Designing a minibinder for ADP-ribose glycohydrolase OARD1

Target sequence: MASSLNEDPEGSRITYVKGDLFACPKTDSLAHCISEDCRMDAGIAVLFKKKFGGVEELLNQQKESGEVAILKRDGRYIYYLITKKRASHKPTYENLRKSLEAMKSHCLKNGVTDLSMPRIGCGLDRLQWENVSAMIEEVFEATDIKITVYTL

Starting binder: QLEELLEYFSNNFSSDNEYAYRIVQEMLELYENDDGLSDEEEEDFIEEVYEFLYYYQEYYGDDDQ

Predicted structure:
């Protein structure tokens, strides 16, 4: 880990790293957004499906928009924020916030202290990173969970 | 922006990468069905396609089964 010190003295919880998300510390839990149908046939979700599998396990959790589906892999968690009903739909900020709250709750119960993620909600999902990042900071404000956002 | 992405794709992928082509084609179709995208939204989409291609090359371009 190149930075174990808090580099954000003004309360921002998010650290940005330019690099490969899947090369993050092996102890970090991961998060990304998917639809209720768990299709994962576009964007980075394709790589989550390839690397972690578990589509049937995720479907069996029967999560709806506003919830989170969870796989445990190699001693850490992979969080699938369920933000829309179908892959071709668009998420809402309301459902994203609910999914983030559910993820936070699971992190706190299970001792997760570090999360790594891409710029969730952007691209085809059309959410604005300025709003998404502000939401992430708000949801995790009262926690000690460190969040790292990877961009290439 | 889009032109740069297409150049990256053509330089680093061949027609033999049928799965990558299918995924990019799917993403482009979803993008084309969206109306009123801002410049920022378009840039975010381009980044998403670039990220997919980069990660595909890193993790699928390995012929190690």
């Amino acid at each position: 880990m190149a930075s174990s010190l808090n580099e954000d003295p003004e309360g921002s919880r998010i650290t940005y790293v330019k690099g490969d998300l899947f090369a993050c510390p092996k102890t970090d839990s991961l998060a990304h957004c998917i639809s209720e149908d768990c299709r994962m046939d576009a964007g980075i979700a394709v790589l989550f499906k390839k690397k972690f599998g578990g589509v049937e396990e995720l479907l069996n959790q029967q999560k709806e928009s506003g919830e989170v589906a969870i796989l445990k892999r190699d001693g850490r968690y992979i969080y699938y924020l369920i933000t829309k009903k179908r892959a071709s739909h668009k998420p809402t900020y309301e459902n994203l916030r609910k999914s983030l709250e559910a993820m936070k709750s699971h992190c706190l119960k299970n001792g997760v202290t570090d999360l790594s993620m891409p710029r969730i909600g952007c691209g085809l999902d059309r959410l604005q990173w300025e709003n998404v990042s502000a939401m992430i900071e708000e949801v995790f404000e009262a926690t000690d969970i460190k969040i790292t956002v990877y961009t290439l | 922006q889009l032109e740069e992405l297409l150049e990256y794709f053509s330089n680093n992928f061949s027609s033999d990468n049928e799965y990558a082509y299918r995924i990019v084609q799917e993403m482009l179709e979803l993008y084309e069905n969206d109306d009123g995208l801002s410049d920022e939204e378009e840039e975010d989409f381009i980044e998403e396609v670039y990220e997919f291609l980069y990660y595909y090359q890193e993790y699928y371009g390995d012929d190690d089964q």

All structures and binding effects described here came from computation, and none was measured.

Trial 1. The substitutions M27R, E41D and Y60E were predicted to be severely damaging. No reliable binding pose emerged. In the starting binder, M27 lay against target A42, G43 and L124, E41 formed a salt bridge with target R126, and Y60 covered target V46, L47 and K50. Putting charges on two largely nonpolar patches while shortening the bridging acid could explain the loss.

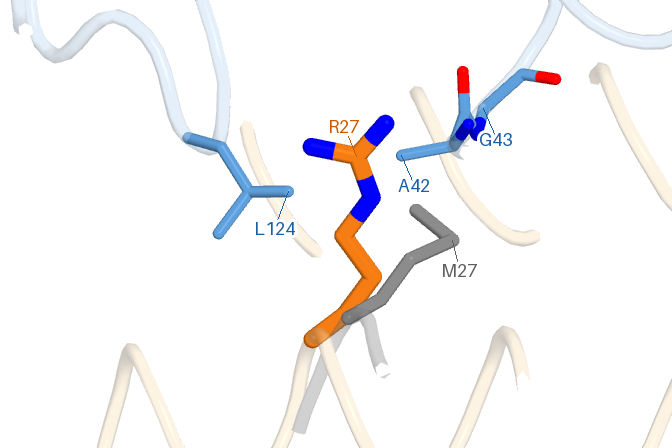
M27R overlaid on the earlier pose by target A42, G43 and L124, with the old side chain gray, the new one orange and target residues blue. The close-ups each come from a single predicted structure, whose polar contacts are dashed; the text goes by what most predictions agree on, which may be fewer bonds.

Trial 2. With Y55L and Y59H, the binder was predicted to bind better and became the current lead. On helix 3, L55 retained the tyrosine's packing against target D20, I44 and L47 but gave up its other contacts, including a hydrogen bond to the target L21 backbone. H59 preserved the hydrogen bond to target D20. Smaller side chains may have let the helix settle, since binder E47 now paired with target R119 and binder Y56 reached target L47 and K50.

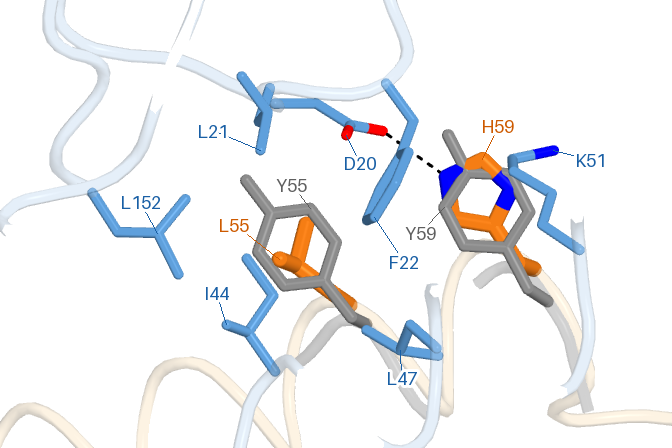
Y55L and Y59H near target D20, F22, I44 and L47.

Trial 3. F9Y, E26R and Y60F were predicted to bind far worse than the current lead. The variant could not be placed reliably. Binder E26 had formed a salt bridge with target R39, Y60 had rested on target L47 and K50, and F9, on helix 1, had made no lasting target contact. A disturbed binder fold was possible, but the cause remained unresolved.

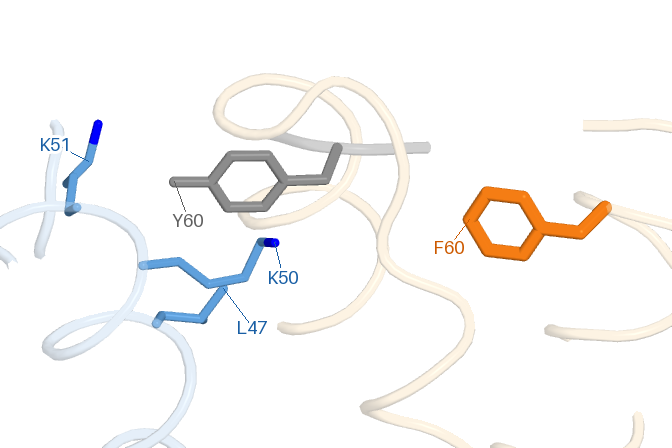
Y60F overlaid on the earlier pose beside target L47, K50 and K51.

Trial 4. Combining I23K, L37W, E48K and E51V was predicted to be highly damaging. No dependable pose was found. Previously, binder I23 had touched target D41 and V46, L37 had leaned on target R126, and E51 had met target L152. Binder E48 had accepted a hydrogen bond from the target L124 backbone, a role lysine cannot fill, though any of the four substitutions could have contributed.

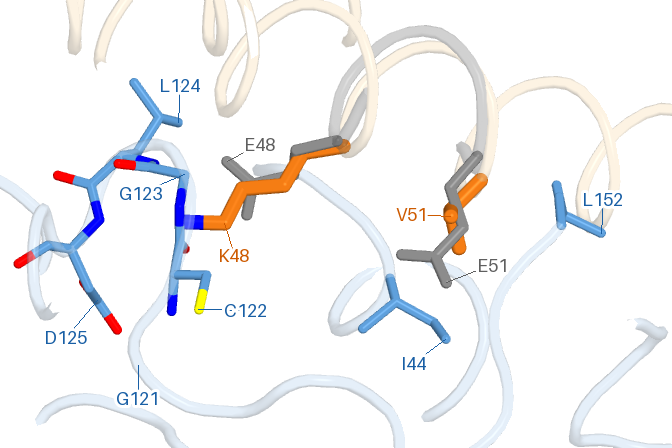
E51V and E48K overlaid on the earlier pose near target G123, L124 and L152.

Trial 5. The pair Y19D and Y60F was predicted to bind worse. Binder Y19, on helix 2, had packed against target V46, whereas D19 found no steady partner. F60 kept the tyrosine's contacts with target L47 and K50. Elsewhere, binder I23, E48 and Y50 lost packing, suggesting a cost spread across the interface.

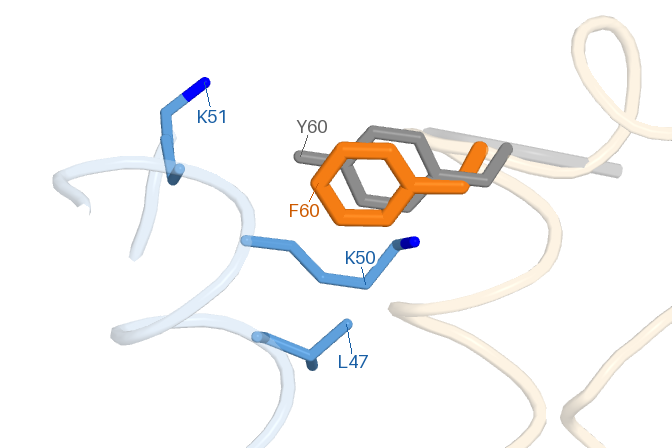
Y60F beside target L47, K50 and K51.

Trial 6. E26D, M27Q and E48A together were predicted to be damaging. The shorter D26 lost the salt bridge to target R39, and polar Q27 only grazed target A42 and L124. A48 still touched target G123 and L124 but could not hydrogen-bond to the backbone. Binder L30 also left target L124, so a looser hold around that leucine was a plausible cause.

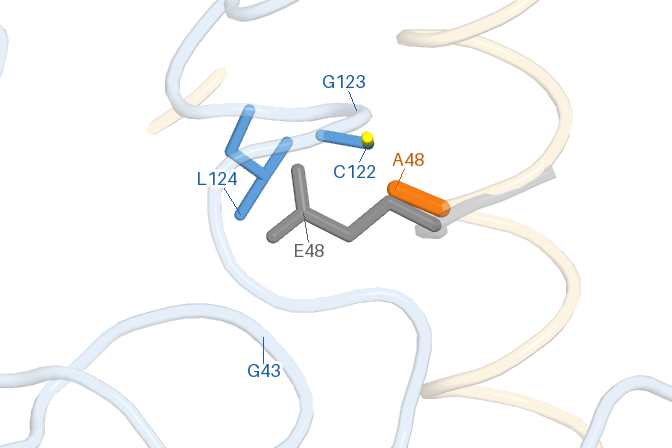
E48A next to target G43, C122, G123 and L124.

Trial 7. F52L and L55V were predicted to make binding much worse. The model gave no trustworthy pose. Binder F52 had covered target G43 and V46, with L55 against target D20, I44 and L47. Shrinking both probably left this mostly hydrophobic surface underfilled, and valine also suits a helix less well than leucine.

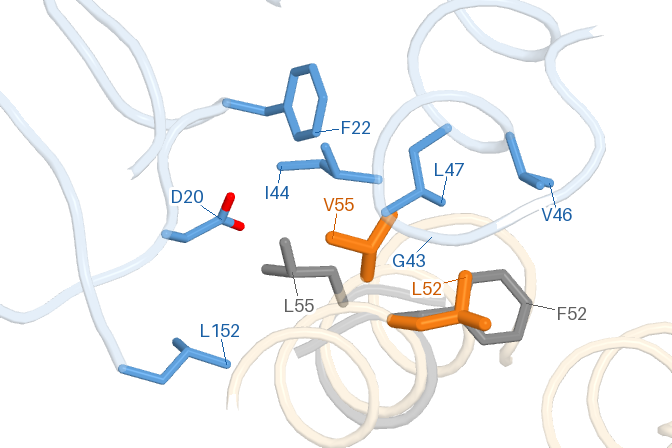
L55V and F52L overlaid on the earlier pose near target G43, I44, V46 and L47.

Trial 8. I23T, E26R, E51Q and Y60F were predicted to be advantageous, and all were carried into the current lead. T23 packed against target A42 and V46. R26 traded the salt bridge with target R39 for one with target D41, despite remaining near R39's positive charge. Q51 added a hydrogen bond to the target Y150 backbone, and F60 extended to target K51. E26R and Y60F had both appeared in trial 3, so neither was damaging in every setting.

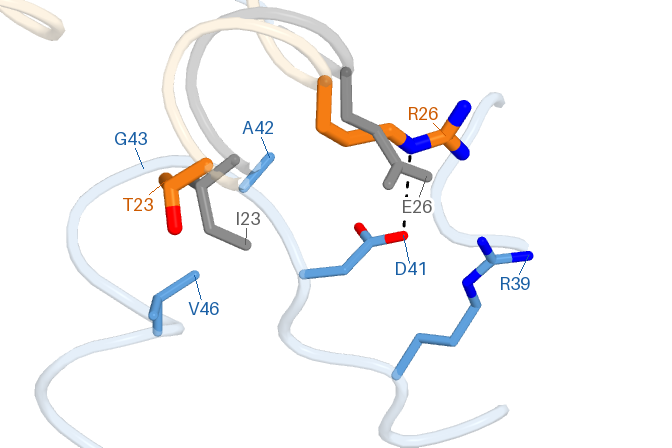
I23T and E26R near target R39, D41, A42 and V46.

Trial 9. The variant carrying Q1G, Y19D and Y54F was predicted to bind better and became the current lead. D19 replaced the tyrosine's packing on target K50 with a salt bridge. That pairing had been absent in trial 5, suggesting that the aspartate's value depended on its surroundings. F54 stayed against target D20 and L152 but left G19, while binder position 1 had no steady contact either way.

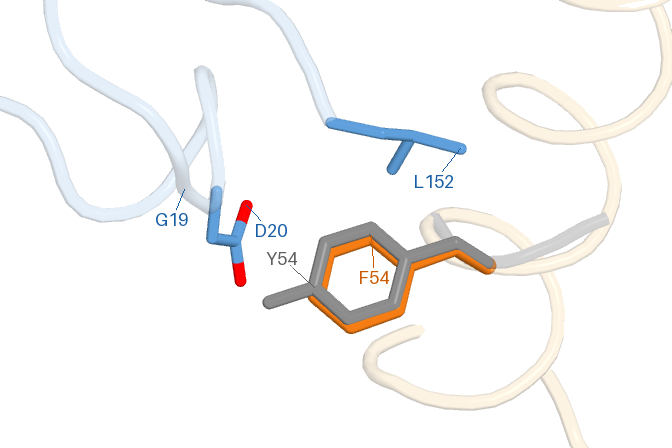
Y54F beside target G19, D20 and L152.

Trial 10. S38T and F45I were predicted to be tolerated, with no clear gain, and were not kept. Binder loop position 38 stayed clear of the target. I45 maintained the phenylalanine's contact with target L124 and added G123, suggesting that an aliphatic side chain could serve here as well as a ring.

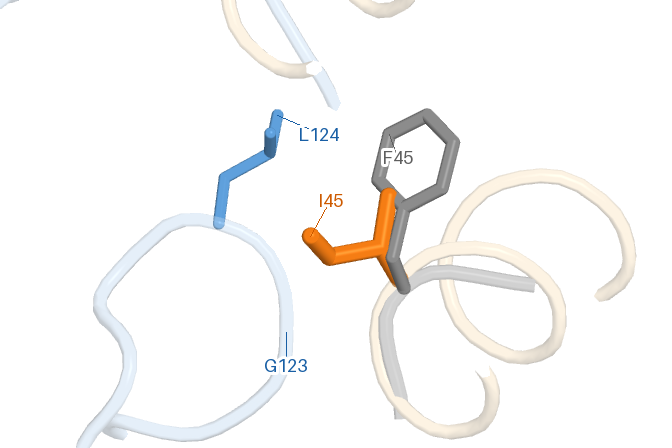
F45I against target G123 and L124.

Trial 11. Much worse binding was predicted for F45L, E48L and L55F. No convincing pose remained. Binder F45 had packed on target L124, and E48 had hydrogen-bonded to its backbone, which leucine's side chain cannot do. L55 had nestled among target D20, F22, I44 and L47. A ring might have crowded that site, although the starting design had accommodated tyrosine there.

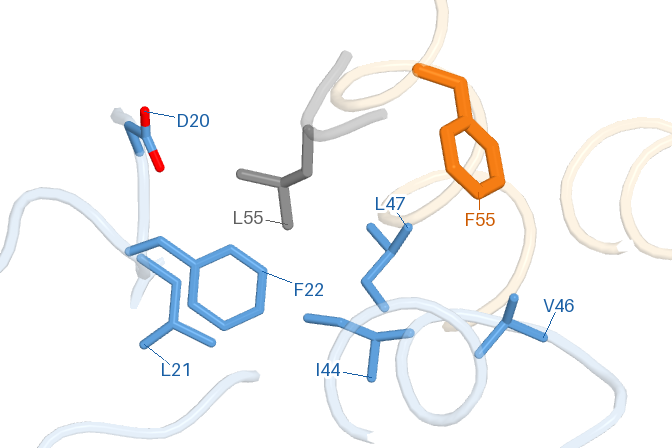
L55F overlaid on the earlier pose among target D20, F22, I44 and L47.

Trial 12. Y31W, E41Y and Y56N were predicted to be strongly damaging. Yet W31 packed more fully on target L124, Y41 hydrogen-bonded to target Q128 and the R126 backbone, and N56 added a hydrogen bond to target K50. Losing the salt bridge from binder E41 to target R126 may have mattered, but the contacts did not explain so large a drop.

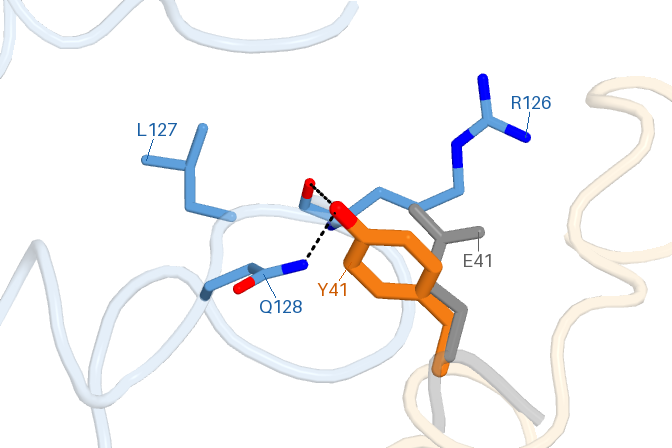
E41Y near target R126, L127 and Q128.

Trial 13. Binding was predicted to be about unchanged by D34L, D35E and E58K, so the current lead stayed. K58 turned a like-charge encounter with target D20 into a salt bridge. In the binder's loop, L34 gave up a salt bridge with target K90 to pack on target R126, and E35 preserved a backbone hydrogen bond to that arginine. Gains and losses may have cancelled.

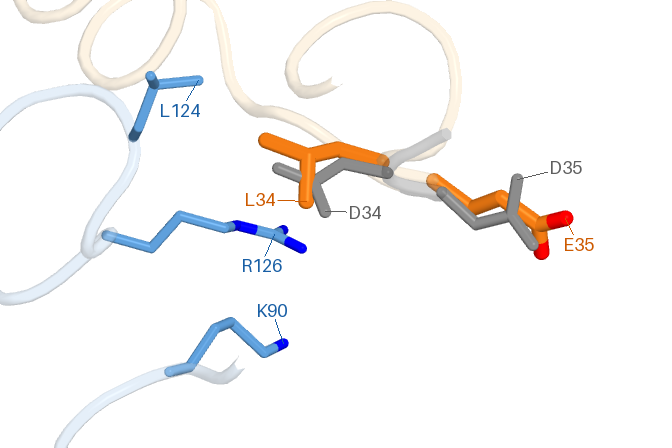
D34L and D35E near target K90, L124 and R126.

Trial 14. E41R, E47I and F60Q were predicted to bind worse. R41 placed a positive charge beside target R126, where there had been a salt bridge, and Q60 lost the ring's packing on target L47, K50 and K51. Binder position 47 made only glancing contact either way, but binder D44 lost its salt bridge with target R119. Both repulsion and lost packing could have contributed.

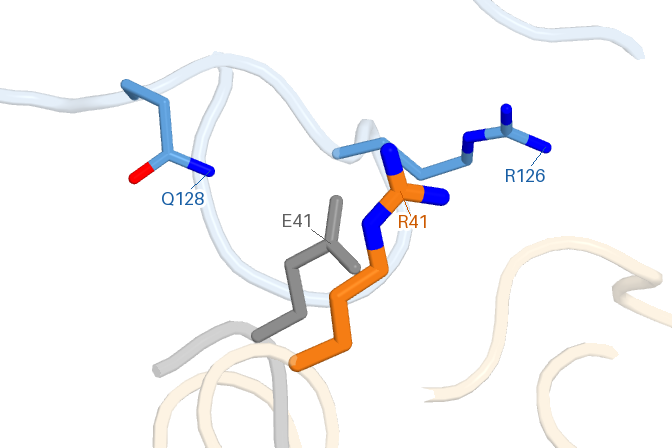
E41R beside target R126 and Q128.

Trial 15. The set R26W, Y31R, L37K and E41V was predicted to be damaging. W26 held target D41 through a hydrogen bond instead of a salt bridge, and R31, like the tyrosine, only brushed target L124. K37 no longer packed on target R126, and V41 could not pair with its charge. A weaker grip on that arginine was one likely cost.

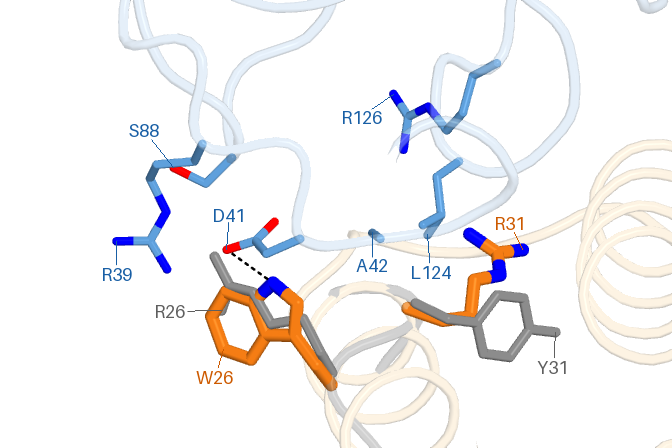
R26W and Y31R near target R39, D41 and L124.

Trial 16. With M27E, E41A and F54Y, the design was predicted to bind far worse. E27 hydrogen-bonded to the target G43 backbone but brought a charge against nonpolar target A42 and L124, which probably carried a desolvation cost. A41 forfeited the salt bridge with target R126, while Y54 regained contact with target G19.

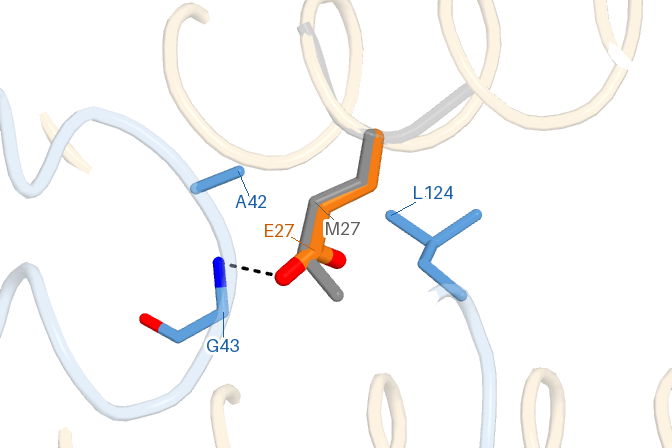
M27E against target A42, G43 and L124.

Trial 17. F45I with F54Y was predicted to be tolerated but brought no clear improvement, and neither was retained. I45 again touched target G123 and L124, and Y54 added target G19 to its contacts with D20 and L152. This suggested that the damage in trial 16 came mainly from M27E, E41A or both.

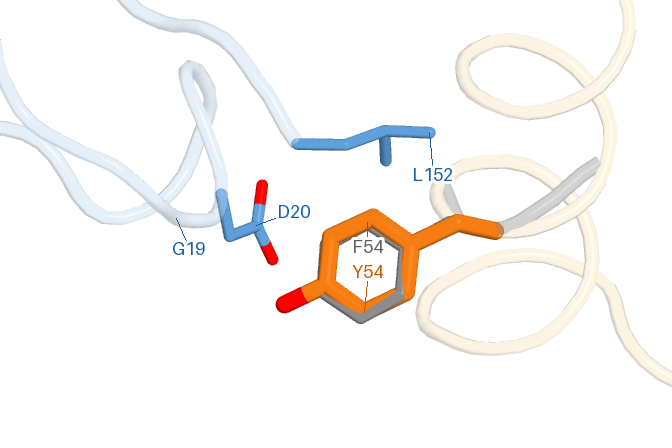
F54Y beside target G19, D20 and L152.

Trial 18. L30A, H59F and D63G were predicted to be very damaging. A30 no longer reached target S88 or L124. F59 could not keep the hydrogen bond to target D20 and lay against target L47 and K51 instead. Binder position 63 had no stable contact before or after. Binder T23 and R26 also lost packing, suggesting that helix 2 had shifted.

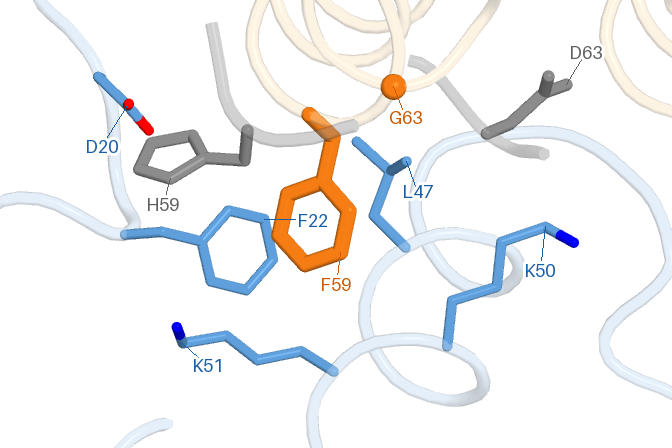
H59F and D63G near target D20, F22, L47 and K51.

The best design overall came from trial 9 and was predicted to bind far better than the start, with a confidently modelled interface. It carried Q1G, Y19D, I23T, E26R, E51Q, Y54F, Y55L, Y59H and Y60F.

Final binder: GLEELLEYFSNNFSSDNEDAYRTVQRMLELYENDDGLSDEEEEDFIEEVYQFLFLYQEHFGDDDQ

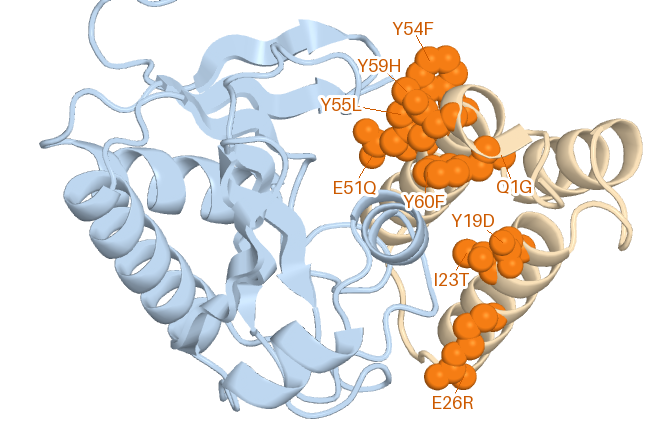
The final complex, with the target pale blue, the binder pale orange and side chains that differ from the start as orange spheres.

The predictions favored hydrophobic coverage of two neighboring target surfaces. Binder F52, L55 and F60 covered the stretch from target G43 to K51, while binder M27, L30 and F45 gathered around target L124. Isoleucine also served at binder position 45, and either phenylalanine or tyrosine at 54, against target L152.

Around that core, the favored polar pairs were binder E41 with target R126, E48 with the target L124 backbone, H59 with target D20, Q51 with the target Y150 backbone, R26 with target D41, and D19 with target K50. The last two involved substitutions that also appeared in poorer designs.

The predictions argued against polar or charged residues at binder position 27, replacing E41 or E48, shrinking F52 and L55 together, and trimming L30 while removing H59's hydrogen bond. Because substitutions always came in groups, these preferences were inferences rather than isolated effects.